# A two-helix binder on a ComF family protein

The most distinctive residue of this site is a histidine that can both hydrogen-bond and stack against a side chain. On one side of it lies a greasy patch built largely from the target's first residues; on the other, a stretch with exposed backbone and two aspartates. The target is a ComF family protein from Congzhengia, and the sequence shown may be only one domain of it.

Target sequence: MFDKILSFLFPSPCVVCQKPAGRNRFVCNSCKEHLTLLKPGAFCKTCFAPLPSGAELCGKCLSNSPAYGQLVACVSYQGILRNSLHRYKFGGRSDLHTSFAMMMCAQLLSFGCTDFDVVVPTPLSNERLRERGFNQAELIAKDIAKQFHAPCVSNALKKCRDTERQSELDMHQRDRNVRGAFALSSPDAVREKKVLLVDDIFTTGATMREAAKTLSAVSKSVTACVLAKTDIRQRS

Starting binder, an 82-residue minibinder: MPKKYSAEEIVKDFKKAYKLAKKVFKDEDVSAEEKLEAIKKIMVYLKRTKKRVKEAGGKYDFTKADEKLEEILEEVKKAVKQ

The histidine is H149. In the starting model, the binder's I10 and D13 (helix 1) and R52 (helix 2) all met it, and Y5 reached it from the N-terminal loop. L20, V24 and A38 covered the target's greasy end around I5, while Y45 and R48 ran along L109, F116 and F148. Structures and binding changes alike are a computer model's predictions; nothing here was measured.

## H149 and the N-terminal loop

The first candidate combined K3H and I10R, and its predicted binding was greatly reduced. I10 had rested on the target's H149, and R10 still did, but the binder shifted: Y5 lost A150, D13 lost its packing against H149, and L20 lost F8. H3 held no lasting contact. One plausible reason is that arginine put a charge where a greasy side chain had sat. The starting design was kept.

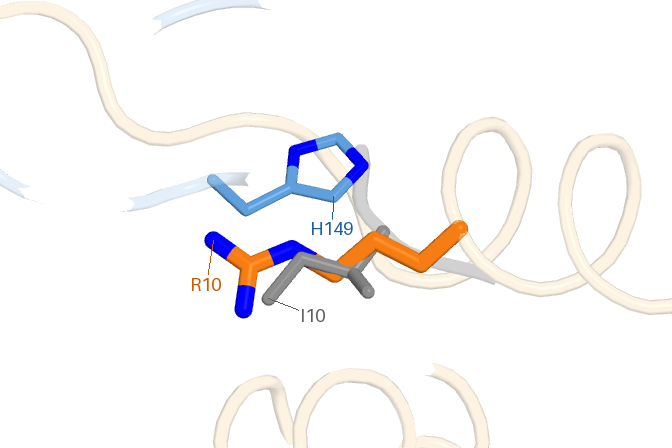
Close-up of I10R beside the target's H149, with the old side chain in gray, the new one in orange and the target in blue. Only one of the repeated predictions is pictured each time, with dashes for its possible hydrogen bonds; the discussion ignores those that don't recur across predictions.

Y5E and K51G came next, and the pair scored far below the working design. Y5 had lain against the target's K146, H149 and A150, its side chain hydrogen-bonded to the backbone of A150; K51 had sat near K194, a like charge. The model gave no reliable placement for the variant, so its new contacts can't be read. Glutamate has no aromatic ring to replace tyrosine's, which may have contributed.

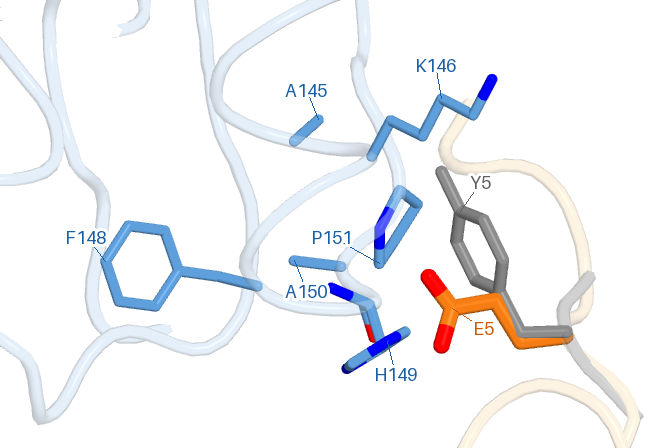
Close-up of Y5E, the variant laid onto the earlier design's pose, near the target's K146, H149 and A150.

## Both helices, between L109 and H149

With Y45I and R52I, the candidate came out far behind in the prediction. Y45 had covered the target's L9, F10, L109 and F148 and hydrogen-bonded to the backbone of Q147. R52 had bonded to the backbone of F116 and leaned on H149. Again no trustworthy pose emerged. Isoleucine's side chain cannot hydrogen-bond, so losing both polar contacts at once is a possible cause.

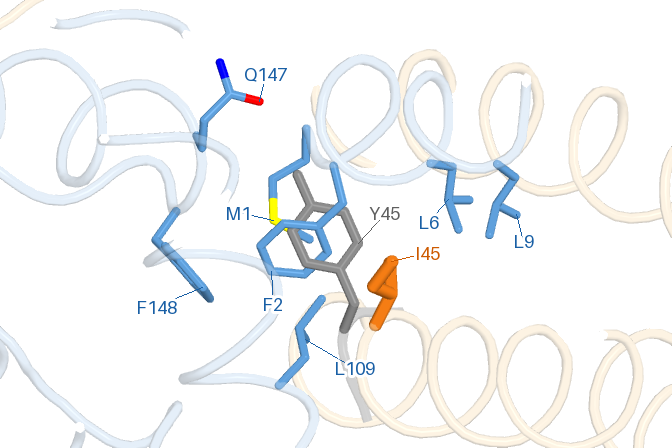
Close-up of Y45I, with the target's L9, L109, Q147 and F148 among the residues drawn.

The substitutions D13L and E37V were expected to reduce affinity severely. D13 had both hydrogen-bonded to the target's H149 and packed against it; L13 kept only the packing. Position 37 had no steady contact before or after. The binder also moved, costing Y5 its contact with A150, L20 its contact with F8 and V24 its contact with I5. The likeliest reason is that leucine cannot supply the lost hydrogen bond.

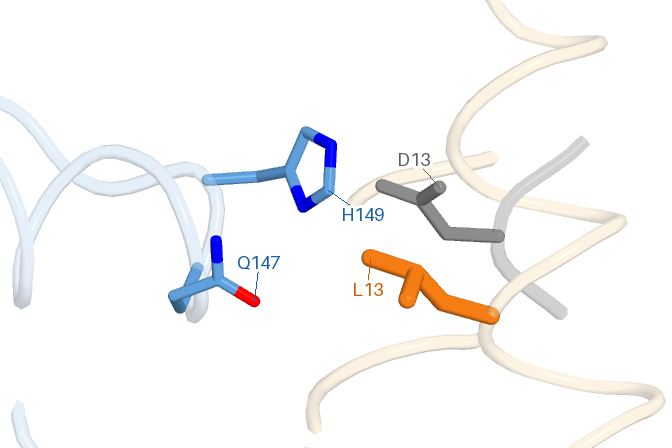
Close-up of D13L beside the target's Q147 and H149.

E34Q and Y45V left predicted binding essentially unchanged, and neither was carried forward. Q34 brushed the target's N24, where E34 had brushed I5. V45 held on to L109 but gave up L9, F10, F148 and the hydrogen bond to Q147. As the binder shifted, its K51 formed a salt bridge with the target's D117, which may have offset those losses.

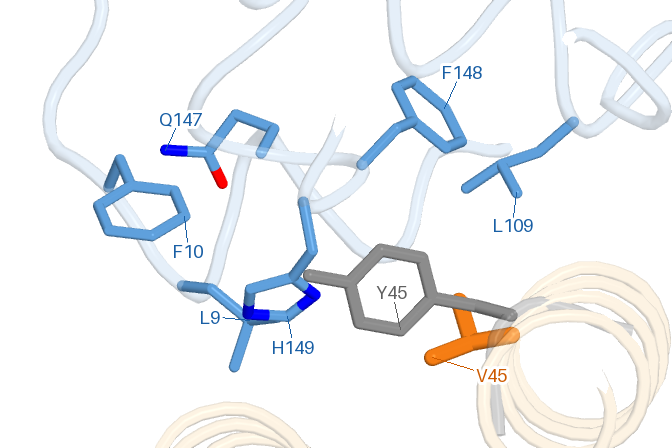
Close-up of Y45V, with the target's L9, F10, L109, Q147 and F148 among the residues drawn.

## The greasy end: F2, I5, L6 and L9

A17I and T49L together gave a candidate that scored clearly below the working design. I17 made a fuller contact with the target's L9 than A17 had, yet Y45 lost its own hold on that leucine. L49 grazed H149 just as T49 had. These contacts do not really account for the drop.

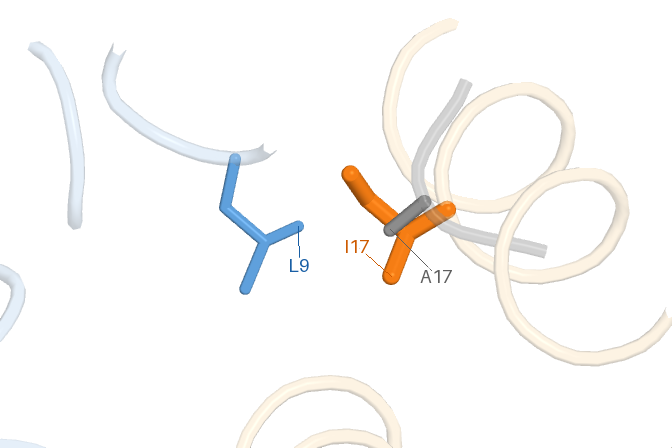
Close-up of A17I against the target's L9.

For V30I with A38F, predicted binding was improved, and both substitutions entered the working design. A38 had touched only the target's I5; F38 spread over F2, I5 and L6. I30 made no steady contact, where V30 had grazed I5. Y45 gave up L9 and its hydrogen bond to Q147 but gained T114. A large aromatic side chain suits a greasy surface, a likely reason for the gain, although the two changes were never separated.

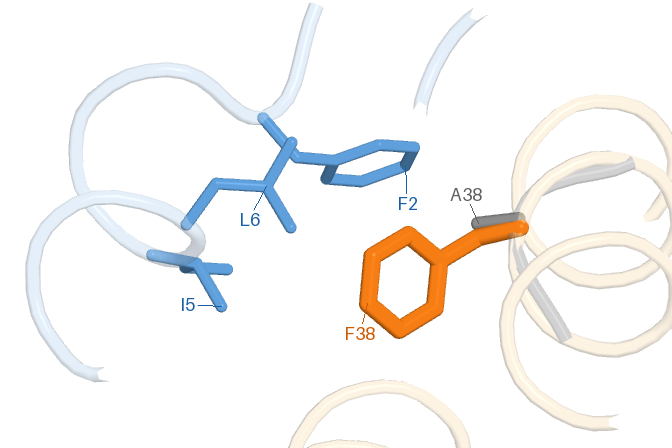
Close-up of A38F, the old binder laid onto the new pose, with the target's F2, I5 and L6.

## From K146 across to L9

Y5R and K41Q produced a candidate predicted to bind far less well than the new working design. Y5 had covered the target's K146, H149 and A150, while K41 had hydrogen-bonded to the backbone of S110. In a different overall pose, R5 merely grazed S110, and Q41 brushed M1, K4 and N24. Arginine lacks tyrosine's ring and would add positive charge near K146, a plausible handicap.

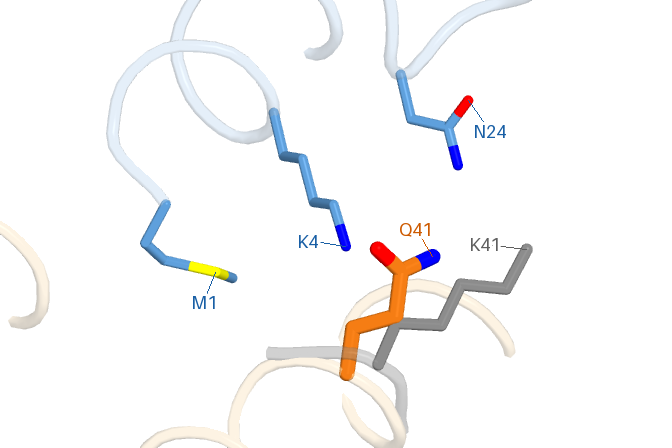
Close-up of K41Q, the old binder laid onto the new pose, with the target's M1, K4 and N24.

The next pair, A17K and I30L, came out plainly behind in the prediction. K17 still lay against the target's L9, and position 30 lacked a steady contact before and after. Elsewhere, D13 lost its hydrogen bond to H149 and V24 lost I5. A charged lysine is a poorer partner than alanine for a greasy leucine, which may be part of the answer.

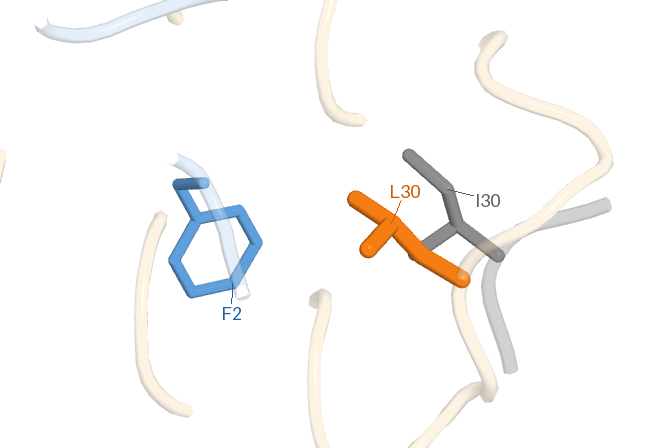
Close-up of I30L near the target's F2.

When I30Y was combined with Y45R, affinity was expected to fall sharply. Y45 had packed against the target's L109, T114 and F148, with its own backbone hydrogen-bonded to T114; I30 had no steady partner. The variant could not be placed reliably. Arginine's charge probably sits poorly against L109 and F148.

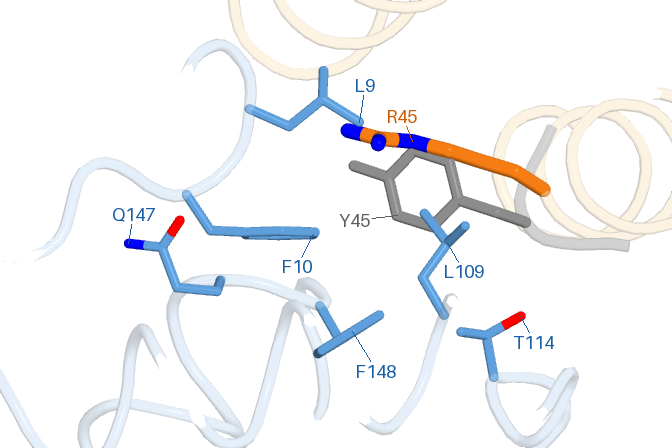
Close-up of Y45R, the variant laid onto the earlier design's pose, with the target's L109, T114 and F148 among the residues drawn.

## H149 and F2, on either side of helix 1

K3L and D13E gave a candidate with clearly reduced predicted binding. E13 kept D13's negative charge and packed against the target's H149, but the hydrogen bond was gone. L3 found no steady contact, where K3 had sat near the like-charged K146. I42 gained L109. Glutamate's extra length may suit this spot less well than aspartate.

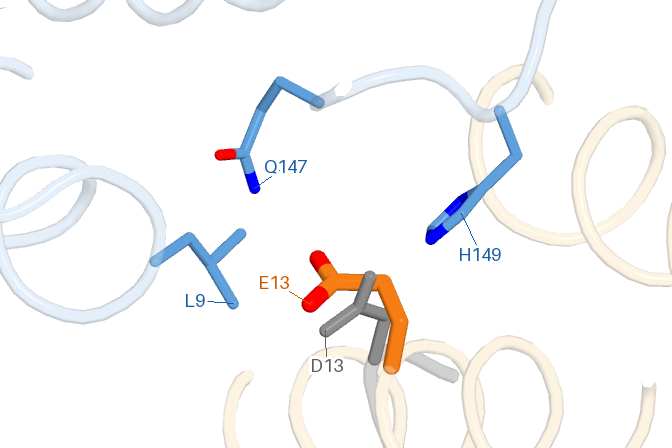
Close-up of D13E, with the target's L9, Q147 and H149.

The candidate carrying I10L and E34Y scored far below the working design. I10 had packed against the target's H149, and E34 had only skimmed F2. No dependable pose was returned. Leucine is as greasy as isoleucine and about the same size, so the contacts offer no clear explanation.

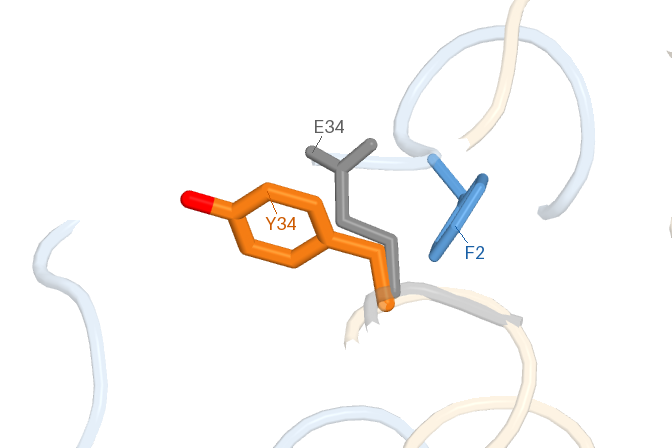
Close-up of E34Y, the variant laid onto the earlier design's pose, near the target's F2.

## The backbone and aspartates from L109 to D117

R48K and R52L were predicted to weaken binding greatly. R48 had hydrogen-bonded to the backbone of the target's T114, F116 and F148. K48 kept only the bond to F116, adding salt bridges with D115 and D117 but also approaching the like-charged K194. L52 grazed F148 and H149, without R52's hydrogen bonds to F116, D117 and H149. Lysine has fewer hydrogen-bonding groups than arginine, a probable factor.

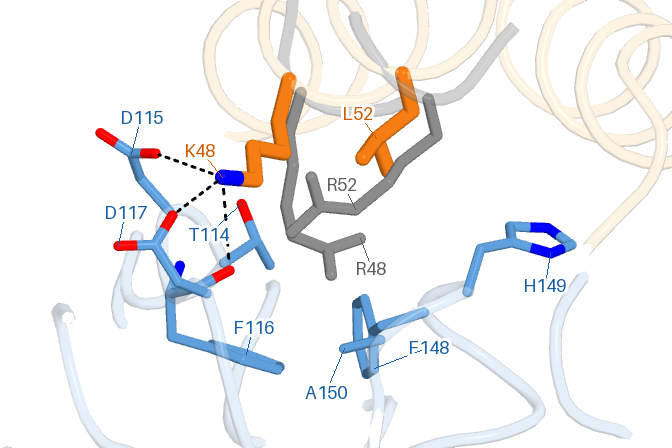
Close-up of R48K and R52L, with the target's T114, F116, D117, F148 and H149 among the residues drawn.

V44N and R52A together came out ahead in the prediction, and both were carried forward. N44's side chain hydrogen-bonded to the backbone of the target's L109, where V44 had only skimmed G112, T114 and D115. A52 gave up R52's hydrogen bonds and barely reached F148 and H149. The binder shifted, bringing A17 onto F2 and L20 onto F2 and D3. N44's new bond may have helped pay for those lost at position 52, though the pair was not tested apart.

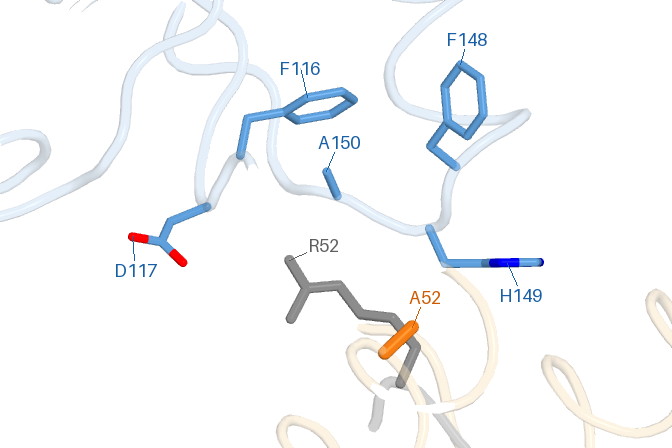
Close-up of R52A, with the target's F116, D117, F148 and H149 among the residues drawn.

## H149, F2 and F8

D13Q and I42E left the candidate far behind the updated working design. D13 had hydrogen-bonded to the target's H149 and packed against it, while I42 had sat on F2. The model settled on no reliable pose. Placing a charged glutamate against a greasy phenylalanine is one likely problem.

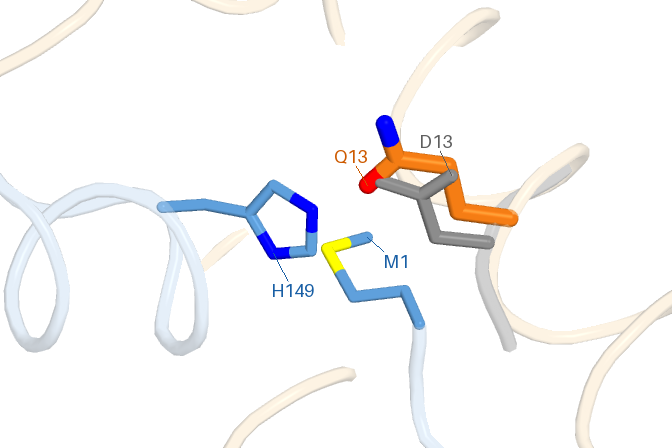
Close-up of D13Q, the variant laid onto the earlier design's pose, with the target's M1 and H149.

K3R and I30K brought a large predicted loss of affinity. I30 had packed against the target's F8; K30 formed a salt bridge with D3 instead. K3's faint touch on P151 disappeared. Y5 gained K146, but A17 and L20 both came off F2. The new salt bridge perhaps did not repay the loss of greasy contact.

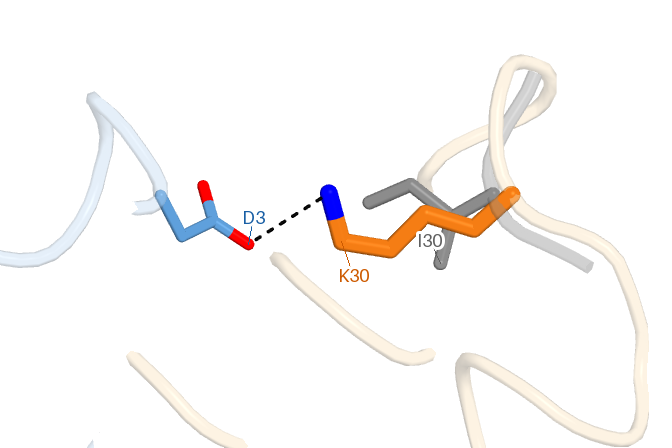
Close-up of I30K, the old binder laid onto the new pose, with the target's D3.

## The best design

The best design overall is the working design carrying V30I, A38F, V44N and R52A. Its predicted binding is far better than the starting design's, and the model is confident of its interface.

Final sequence: MPKKYSAEEIVKDFKKAYKLAKKVFKDEDISAEEKLEFIKKIMNYLKRTKKAVKEAGGKYDFTKADEKLEEILEEVKKAVKQ

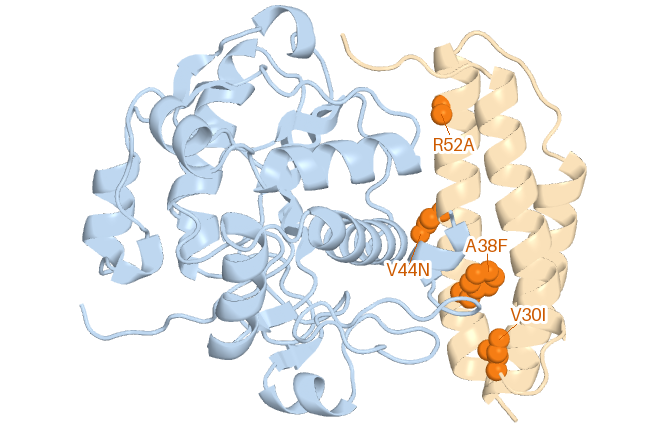
The whole final complex, target in pale blue and binder in pale orange, with the side chains that differ from the start shown as orange spheres.

## What this target wants from a binder

At H149, the predictions favor a greasy I10 beside an aspartate at 13. Leucine, glutamate and glutamine at 13 all lost ground, though each arrived with a second substitution. An aromatic Y5 looks useful over H149 and A150; both charged replacements fell, also in pairs.

The greasy end, F2, L6, F8 and L9, favors F38, I42, L20 and I30, with a small alanine at 17. Charge is best kept away from this surface, and extra bulk at 17 did not help.

Toward L109 and D117, the predictions favor N44 and R48, whose side chains hydrogen-bond to the target's backbone, and K51, which pairs with D115 and D117. Position 45 is more forgiving: valine was tolerated, whereas isoleucine and arginine appeared only in losing pairs. Position 52 does not require arginine, since alanine was part of an improved pair. Around the edge, D27 and E37 pair with R23 and K39. What to avoid is added positive charge near K146 or K194, and negative charge near D115 and D117.